Interviewer: This site on RecX, a mycobacterial regulatory protein, sets exposed leucines and aromatic rings among arginines and acidic side chains. How does a 91-residue minibinder cover the greasy parts while satisfying the charges around them?

The target is: MTSFPHPSTSESGPDPDSEPNREEQAHAYCLRLLTARARTRAELSGKLTQRGYDEPVVARVLDRLVEVGLVDDEDFAEQWVRSRHLYAGKGKRALAAELRRKGVDDEVISSSLADIDAGAERDRAERLVRDRLRREKLDDEPGSDLKVKRRMAGMLARRGYSQSMALDVVTVELAGERERRRV

The starting binder is: EPPEPGPATLTYNPDTGKLRVFVNLDGETLFGRLENVDPDDFNPPPPPDPDDPDSPYRPYRSRYRVLPDGRVEVLASEILRRDFVFDPIPV

Structure prediction before any mutation:
């Protein structure tokens, strides 16, 4: 006896086969989610828990997906870091926070961020500030530079750059922009 | 005449050289994991959308066929410059 008709999938009786049927359903759901895009283990765990699957079922399904390589948080994190740093201009602090919200382990986060050295992070921050300053109105009024510096440092802080790097980058770039406008 | 090739779903991580392939054969999902795929065998994808953090993870489409020995061949397409062959893993 392989199955019998039900009015819905939520109406399972005390059938010895019900546990394998639940696991197959959870597995199929994860495959549909993964067909749409790569996801972290924690994201899939949250989706399964929201659907009401018990933790032992969730663990068995996800352990299998990790074993075969369909779920790979290291690969996910490496791609996240490159994408968000290069194309969204995020500094390391924001990248770490984003990956933590995706449920990636701290050891994996640290490993994925190791490839961004301080020079590369600074170069990106400099480019962001330089692009913004080209459109900034600069005058010689007292306090004008402080106002601009505060605005630019805030922009970098929201992207996850450290305060010390942000202040240093903004100071250097504003001085350079004023010099360029004089010639 | 040969059977029509089926649809394949692909993701490629250019930083690691990992190509992942999903195919559905007779209702079963089969998976291929290929390592160290040369970036030169891959047409560059569009840059990720900075306003959509999920954009790098969205898959590309290609076609697949099953070889006489049971291996799976994913076919060249707009994203792949050549065919790739792998031993499928049932998932």
């Amino acid at each position: 006896m392989t199955s019998f008709p039900h009015p819905s999938t939520s109406e399972s009786g005390p059938d010895p086969d019900s546990e394998p049927n639940r696991e197959e359903q959870a597995h199929a759901y994860c495959l549909r989610l993964l067909t749409a895009r790569a996801r972290t283990r924690a994201e899939l765990s949250g989706k399964l828990t929201q659907r009401g699957y018990d933790e032992p079922v969730v663990a068995r399904v996800l352990d299998r997906l990790v074993e075969v390589g369909l779920v790979d948080d290291e690969d996910f994190a490496e791609q996240w870091v490159r994408s968000r740093h290069l194309y969204a201009g995020k500094g390391k602090r924001a990248l770490a926070a984003e990956l933590r919200r995706k449920g990636v382990d701290d050891e994996v986060i640290s490993s994925s961020l190791a490839d961004i050295d301080a020079g590369a992070e600074r170069d990106r921050a400099e480019r962001l500030v330089r692009d913004r300053l080209r459109r900034e109105k600069l005058d010689d009024e007292p306090g004008s530079d402080l106002k601009v510096k505060r605005r630019m440092a805030g922009m970098l802080a929201r992207r996850g750059y450290s305060q010390s790097m942000a202040l240093d980058v903004v100071t250097v770039e504003l001085a350079g922009e004023r010099e360029r406008r004089r010639v | 005449e040969p059977p029509e090739p089926g649809p394949a779903t692909l993701t490629y991580n250019p930083d690691t050289g990992k190509l992942r392939v999903f195919v559905n054969l007779d209702g079963e999902t089969l998976f291929g994991r290929l390592e160290n795929v040369d970036p030169d065998d891959f047409n560059p994808p569009p840059p990720p959308d900075p306003d959509d953090p999920d954009s790098p993870y969205r898959p590309y489409r290609s076609r697949y066929r099953v070889l006489p020995d049971g291996r799976v061949e994913v076919l060249a397409s707009e994203i792949l410059r050549r065919d790739f062959v792998f031993d499928p893993i049932p998932v």

Designer: It begins by laying strands over the target's Leu31, Leu34 and Leu70, and a proline-rich loop against the target helix carrying Gln79 and Trp80. All structures and binding outcomes here are computed predictions, with nothing measured. Each design edits the best binder so far, the parent.

Interviewer: What comes of Arg20 to Gln with Pro47 to Glu?

Designer: Predicted affinity rises, and this becomes the parent. Strand position 20 gives up salt bridges to target Asp72 and Asp75 and a hydrogen bond to Gly69, and only brushes Leu34 and Leu70. Loop position 47 loses a faint touch on target Tyr87. New hydrogen bonds from binder Thr11, Asn13 and Arg33 may compensate, but neither edit can be credited alone.

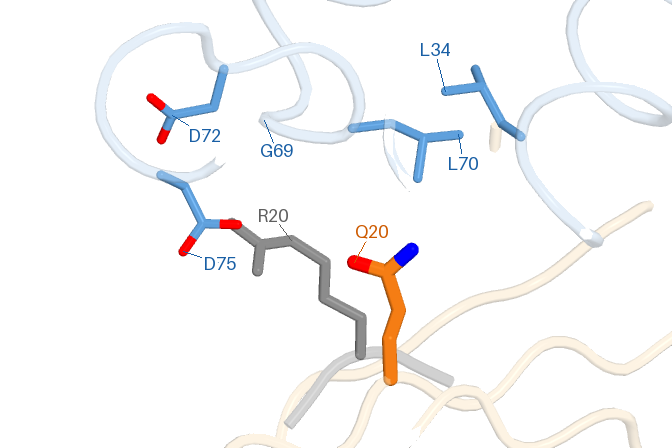
Arg20 to Gln, old side chain gray and new orange, with target Leu34, Gly69, Leu70, Asp72 and Asp75 in blue. These views use one predicted model apiece and draw its polar contacts as dashes; the text counts only contacts that most of the models share.

Interviewer: And Thr11 to Leu with Asp54 to Thr?

Designer: Predicted affinity holds steady, so the parent stays. Leu11 trades a hydrogen bond to target Thr35's backbone for packing on Thr35, Ala36 and Arg37. Loop position 54 loses salt bridges to target Arg37 and Lys102 but escapes a like charge at Glu43. Gains and losses may cancel.

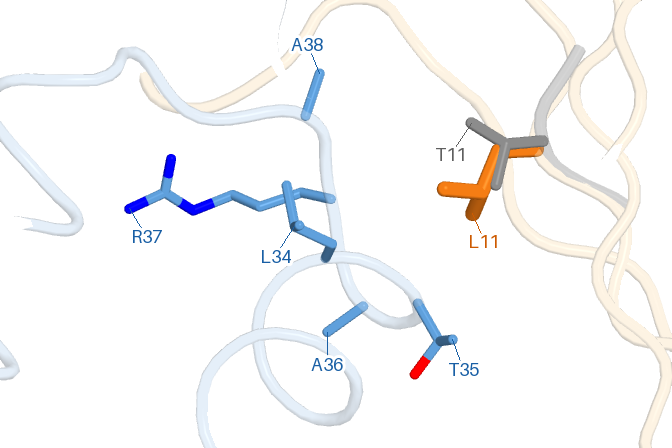
Thr11 to Leu beside target Thr35, Ala36 and Arg37.

Interviewer: What about Thr11 to Val with Pro59 to Ala?

Designer: Predicted affinity falls sharply. In the parent these strand residues meet target Thr35 and Ala36, but this binder cannot be placed reliably, so no new contacts explain the loss.

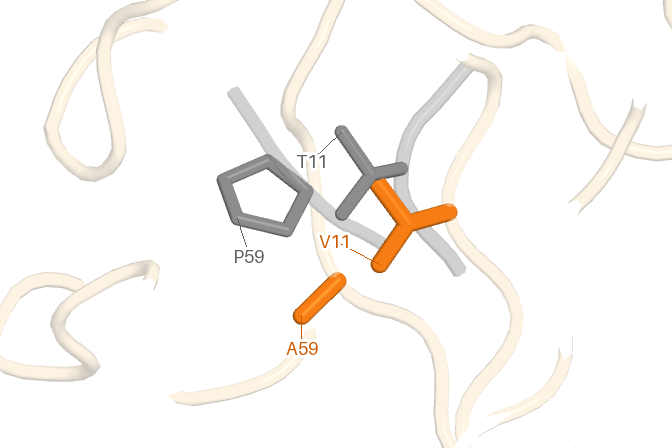
Thr11 to Val and Pro59 to Ala, with the old binder overlaid on the new pose.

Interviewer: Tyr57 to Phe by itself?

Designer: Predicted affinity is essentially unchanged. Without its hydroxyl, this loop ring goes from grazing target Ser83 to resting against Gln79, Arg82 and Ser83. The binder shifts and its Asn13 swaps hydrogen-bond partners, with no net benefit.

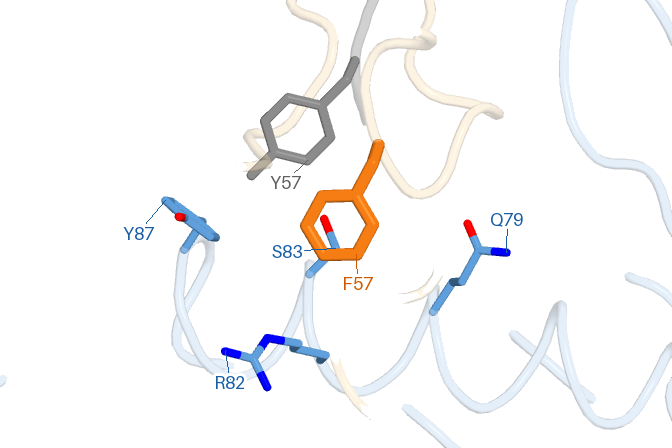
Tyr57 to Phe with target Gln79, Arg82, Ser83 and Tyr87.

Interviewer: What does Glu28 to Lys do?

Designer: It leaves predicted affinity level. Neither side chain on this strand holds a contact with the target, which probably explains why reversing the charge matters little.

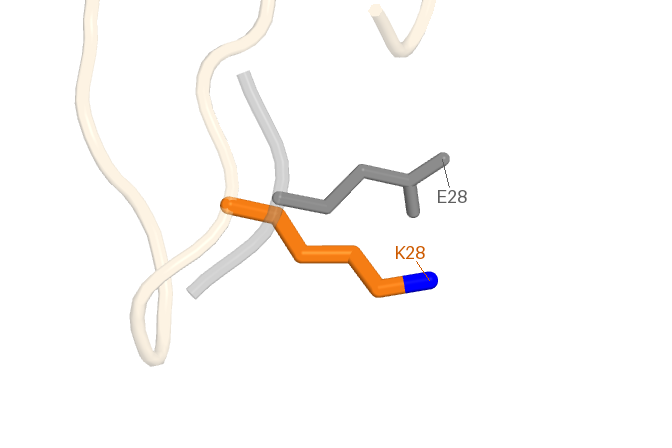
Glu28 to Lys, with no target residue near enough to draw.

Interviewer: How about Thr16 to Val, Asp49 to Ala and Ser62 to Ala?

Designer: Predicted affinity hardly moves. Valine, similar in shape to threonine, keeps loop position 16 against target Gln79 and Arg82. Position 49 gains only a light touch on target Ala36 and Arg37, and 62 stays out of contact.

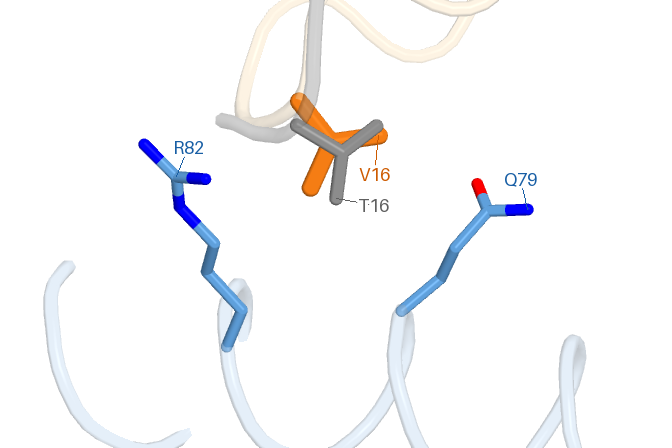
Thr16 to Val beside target Gln79 and Arg82.

Interviewer: And Thr29 to Ser, Pro59 to Ala and Ser62 to Ala?

Designer: There is a large fall in predicted affinity. The parent's Thr29 and Pro59 meet target Leu31 and Ala36, whereas this design has no trustworthy placement. Both steep losses share Pro59 to Ala, making it the suspect, though it is not isolated.

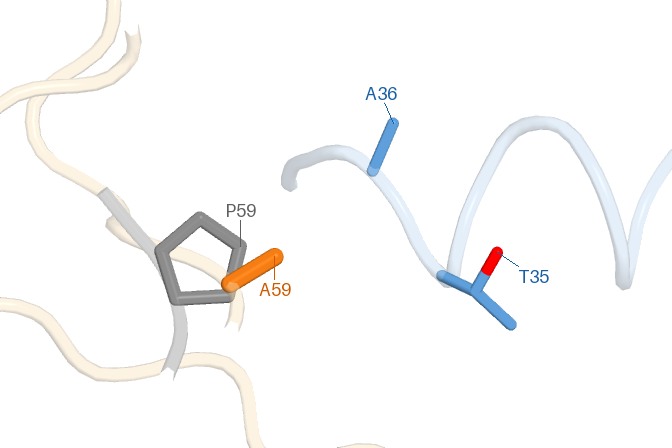
Pro59 to Ala with target Thr35 and Ala36.

Interviewer: What follows from Tyr57 to Asp, Pro59 to Thr and Tyr64 to Phe?

Designer: Predicted affinity stays about the same. Asp57 leaves target Ser83 to lie against Arg37 and hydrogen-bond to Ala38's backbone. Thr59 skims target Thr35 and Ala36, and position 64 remains off the interface. Proline is therefore not indispensable at 59; perhaps branched threonine supports the strand where alanine cannot.

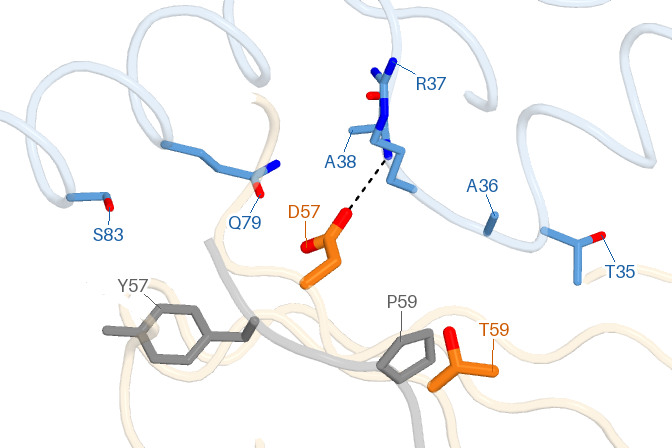
Tyr57 to Asp and Pro59 to Thr with target Thr35 through Ala38, Gln79 and Ser83.

Interviewer: Asp15 to Thr alone?

Designer: Predicted affinity falls. Asp15, in a binder loop, hydrogen-bonds to target Ser83 and, through its own backbone, to Arg82. Threonine still touches both but makes neither bond, suggesting that these polar links help anchor the loop.

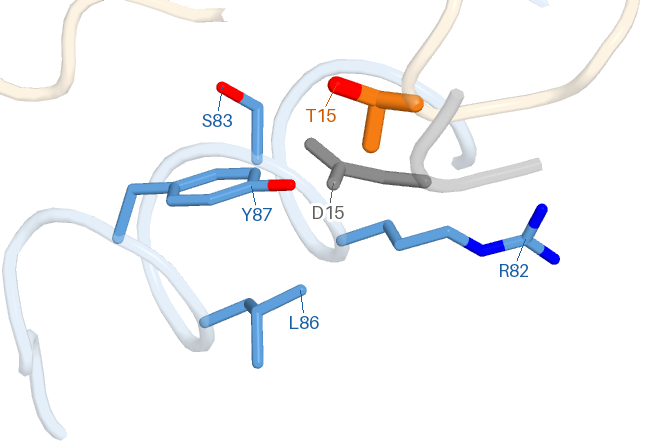
Asp15 to Thr with target Arg82, Ser83, Leu86 and Tyr87.

Interviewer: What of Gln20 to Arg, Leu30 to Tyr and Arg33 to Lys?

Designer: The design matches the parent in predicted affinity. Arg20 replaces glancing contacts with a hydrogen bond to target Leu34's backbone and packing on Ala38, but forms no salt bridge. Lys33 preserves the bond to target Gly69's backbone, and position 30 engages nothing either way.

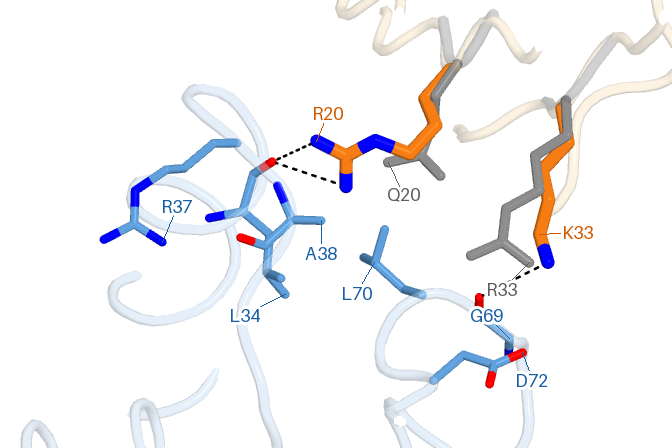
Gln20 to Arg and Arg33 to Lys with target Leu34, Ala38, Gly69 and Leu70.

Interviewer: And Thr29 to Val with Ser77 to Asp?

Designer: Predicted affinity is flat. Val29 covers target Leu31 as threonine does, so the hydroxyl seems dispensable on this strand. Loop position 77 has no lasting contact before or after.

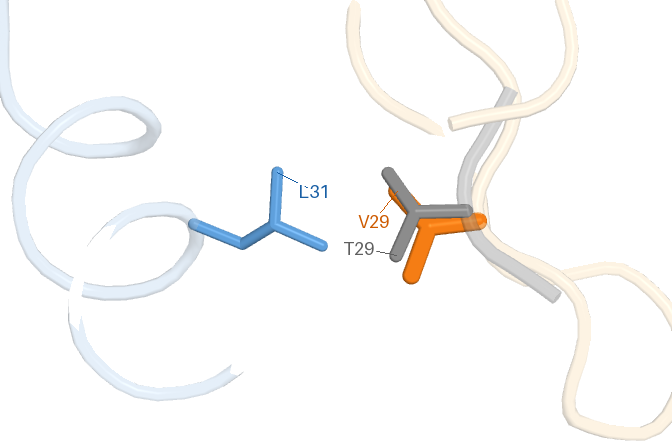
Thr29 to Val beside target Leu31.

Interviewer: Thr29 to Asp with Pro48 to Asp?

Designer: Here predicted affinity falls. Asp29 still lies on target Leu31, putting a charge against a greasy side chain, while loop position 48 loses its packing on target Tyr87. Either could be costly, despite new salt bridges elsewhere.

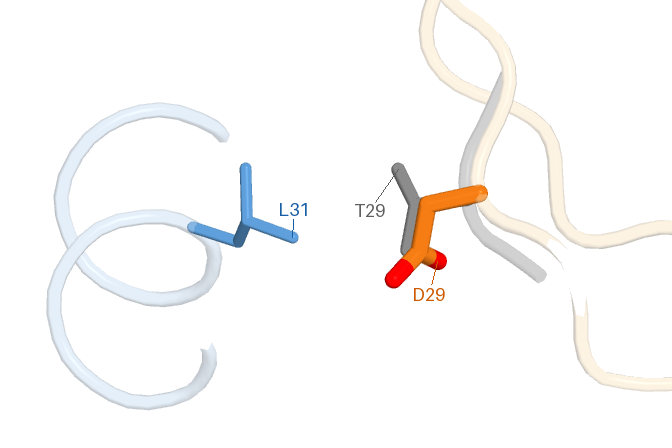
Thr29 to Asp beside target Leu31.

Interviewer: What about Thr11 to Val, Gln20 to Arg and Tyr64 to Phe?

Designer: Predicted affinity rises, and all three carry forward. Where glutamine makes only light contact, Arg20 now forms a salt bridge to target Asp75 and a hydrogen bond to Leu70's backbone. Val11 loses the bond to target Thr35, just grazing it and Arg37, and Phe64 makes no contact. Arginine may contribute, but its earlier removal and return suggest that its value depends on its surroundings. Tolerance of Val11 also strengthens the suspicion against Ala59.

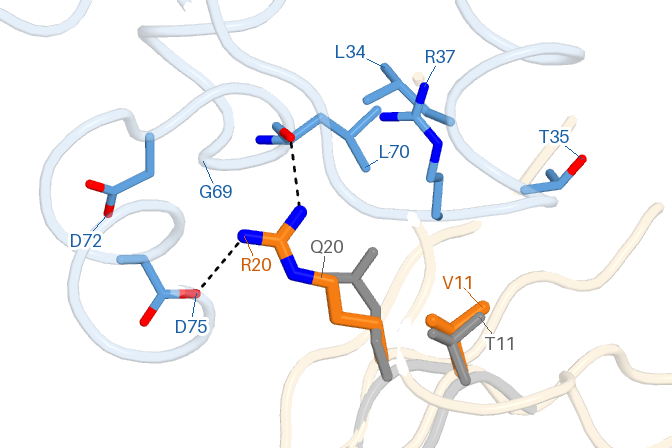
Gln20 to Arg and Thr11 to Val with target Thr35, Arg37, Leu70 and Asp75.

Interviewer: How do Thr16 to Gln, Arg20 to Met and Val91 to Ser fare?

Designer: Predicted affinity falls. Gln16 gains a hydrogen bond to target Glu78, but Met20 merely rests on target Leu70, without arginine's polar links. At the binder's end, Ser91 gives up valine's cover of target Leu31, Val68 and Leu70. A small polar group suits that patch poorly, though the effects cannot be separated.

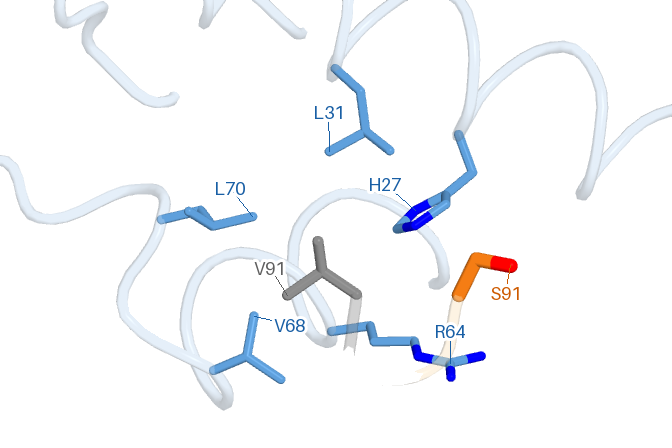
Val91 to Ser with target His27, Leu31, Arg64, Val68 and Leu70.

Interviewer: And Leu25 to Val, Pro59 to Thr and Pro90 to Glu?

Designer: No real change in predicted affinity results. Thr59 exchanges packing on target Ala36 for a hydrogen bond to its backbone, plausibly an even trade. Position 90 loses a marginal touch on target Arg64, and 25 stays clear of the target.

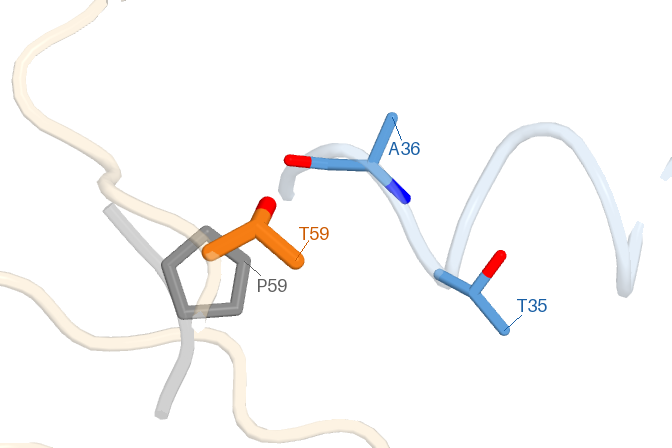
Pro59 to Thr beside target Thr35 and Ala36.

Interviewer: What does Asp52 to Trp do?

Designer: Predicted affinity falls. This loop aspartate forms a salt bridge with target Arg37, while tryptophan only lies against it. A large ring apparently cannot replace the charge pairing.

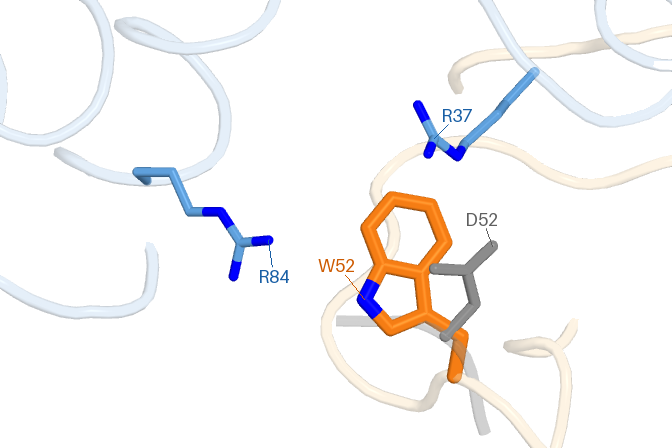
Asp52 to Trp with target Arg37 and Arg84.

Interviewer: Asp49 to Ala by itself?

Designer: Predicted affinity rises, giving a new parent. The loop aspartate has no stable partner, whereas alanine settles against target Arg37. Shedding an unpaired, strongly hydrated charge may let the loop approach. The same edit brings no gain in the earlier combination, so context seems to matter.

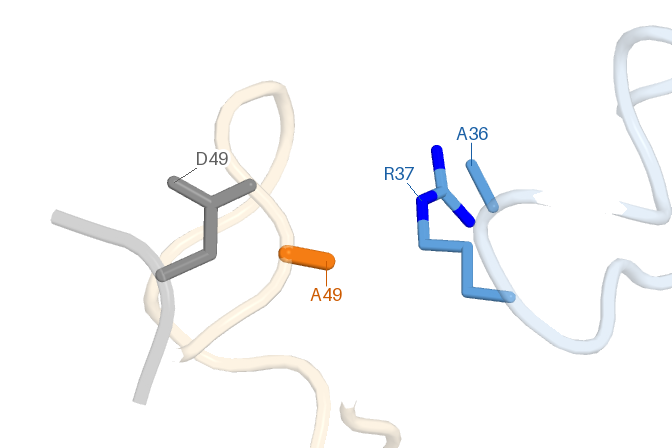
Asp49 to Ala near target Ala36 and Arg37, with the old binder overlaid on the new pose.

Interviewer: What about Thr16 to Val, Leu25 to Ile and Tyr57 to Phe?

Designer: Predicted affinity rises slightly, and the edits are kept. Val16 loses a hydrogen bond to target Gln79 but stays against it and Arg82, while position 25 remains out of contact. Phe57 retains target Arg37, Ala38 and Gln79 and adds Phe76. That aromatic contact may help, although Tyr57 to Phe alone is neutral in an earlier parent.

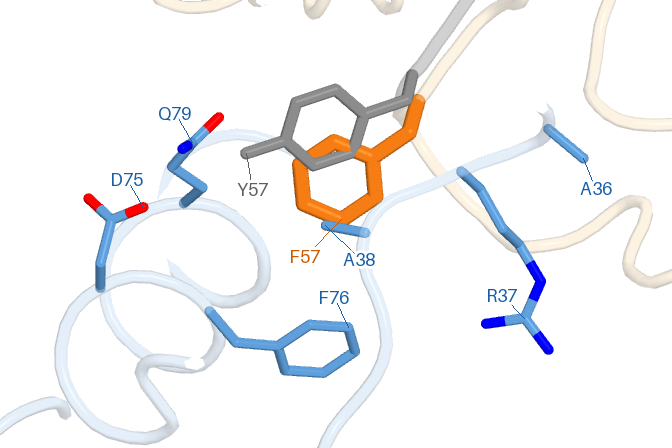
Tyr57 to Phe with target Arg37, Ala38, Phe76 and Gln79.

Interviewer: Which design is best overall?

Designer: That one, with a confidently modelled interface and predicted affinity far above the start. It carries Val11, Val16, Ile25, Glu47, Ala49, Phe57 and Phe64, with Arg20 restored.

Its sequence is: EPPEPGPATLVYNPDVGKLRVFVNIDGETLFGRLENVDPDDFNPPPEPAPDDPDSPFRPYRSRFRVLPDGRVEVLASEILRRDFVFDPIPV

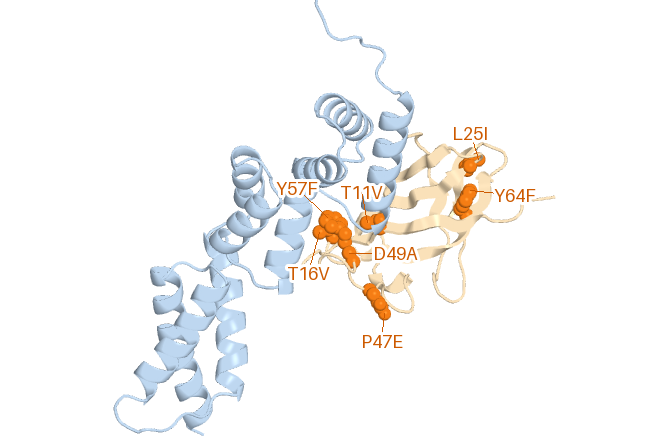
The final complex, target pale blue and binder pale orange, with side chains that differ from the start as orange spheres.

Interviewer: So what does this target want from a binder?

Designer: The predictions favor nonpolar cover from binder Phe22, Phe31 and Val91 over the patch around target Leu70, with threonine or valine at 29 against target Leu31. Along the target helix bearing Asp75, Gln79 and Ser83, they favor polar partners: binder Asn13, Asp15 and Lys18. Binder Arg20 can bond to the target's backbone, though its benefit varies with context.

Near target Arg37, they favor a small nonpolar side chain at 49 and accommodate a ring at 57. Binder Asp51, Asp52 and Asp54 supply acids for target Arg37, Arg39, Lys102 and Arg84.

The single edits warn against threonine at 15 and tryptophan at 52. Less certainly, because the edits come in groups, the predictions disfavor alanine in place of proline or threonine at 59, aspartate at 29 or 48, methionine at 20 and serine at 91.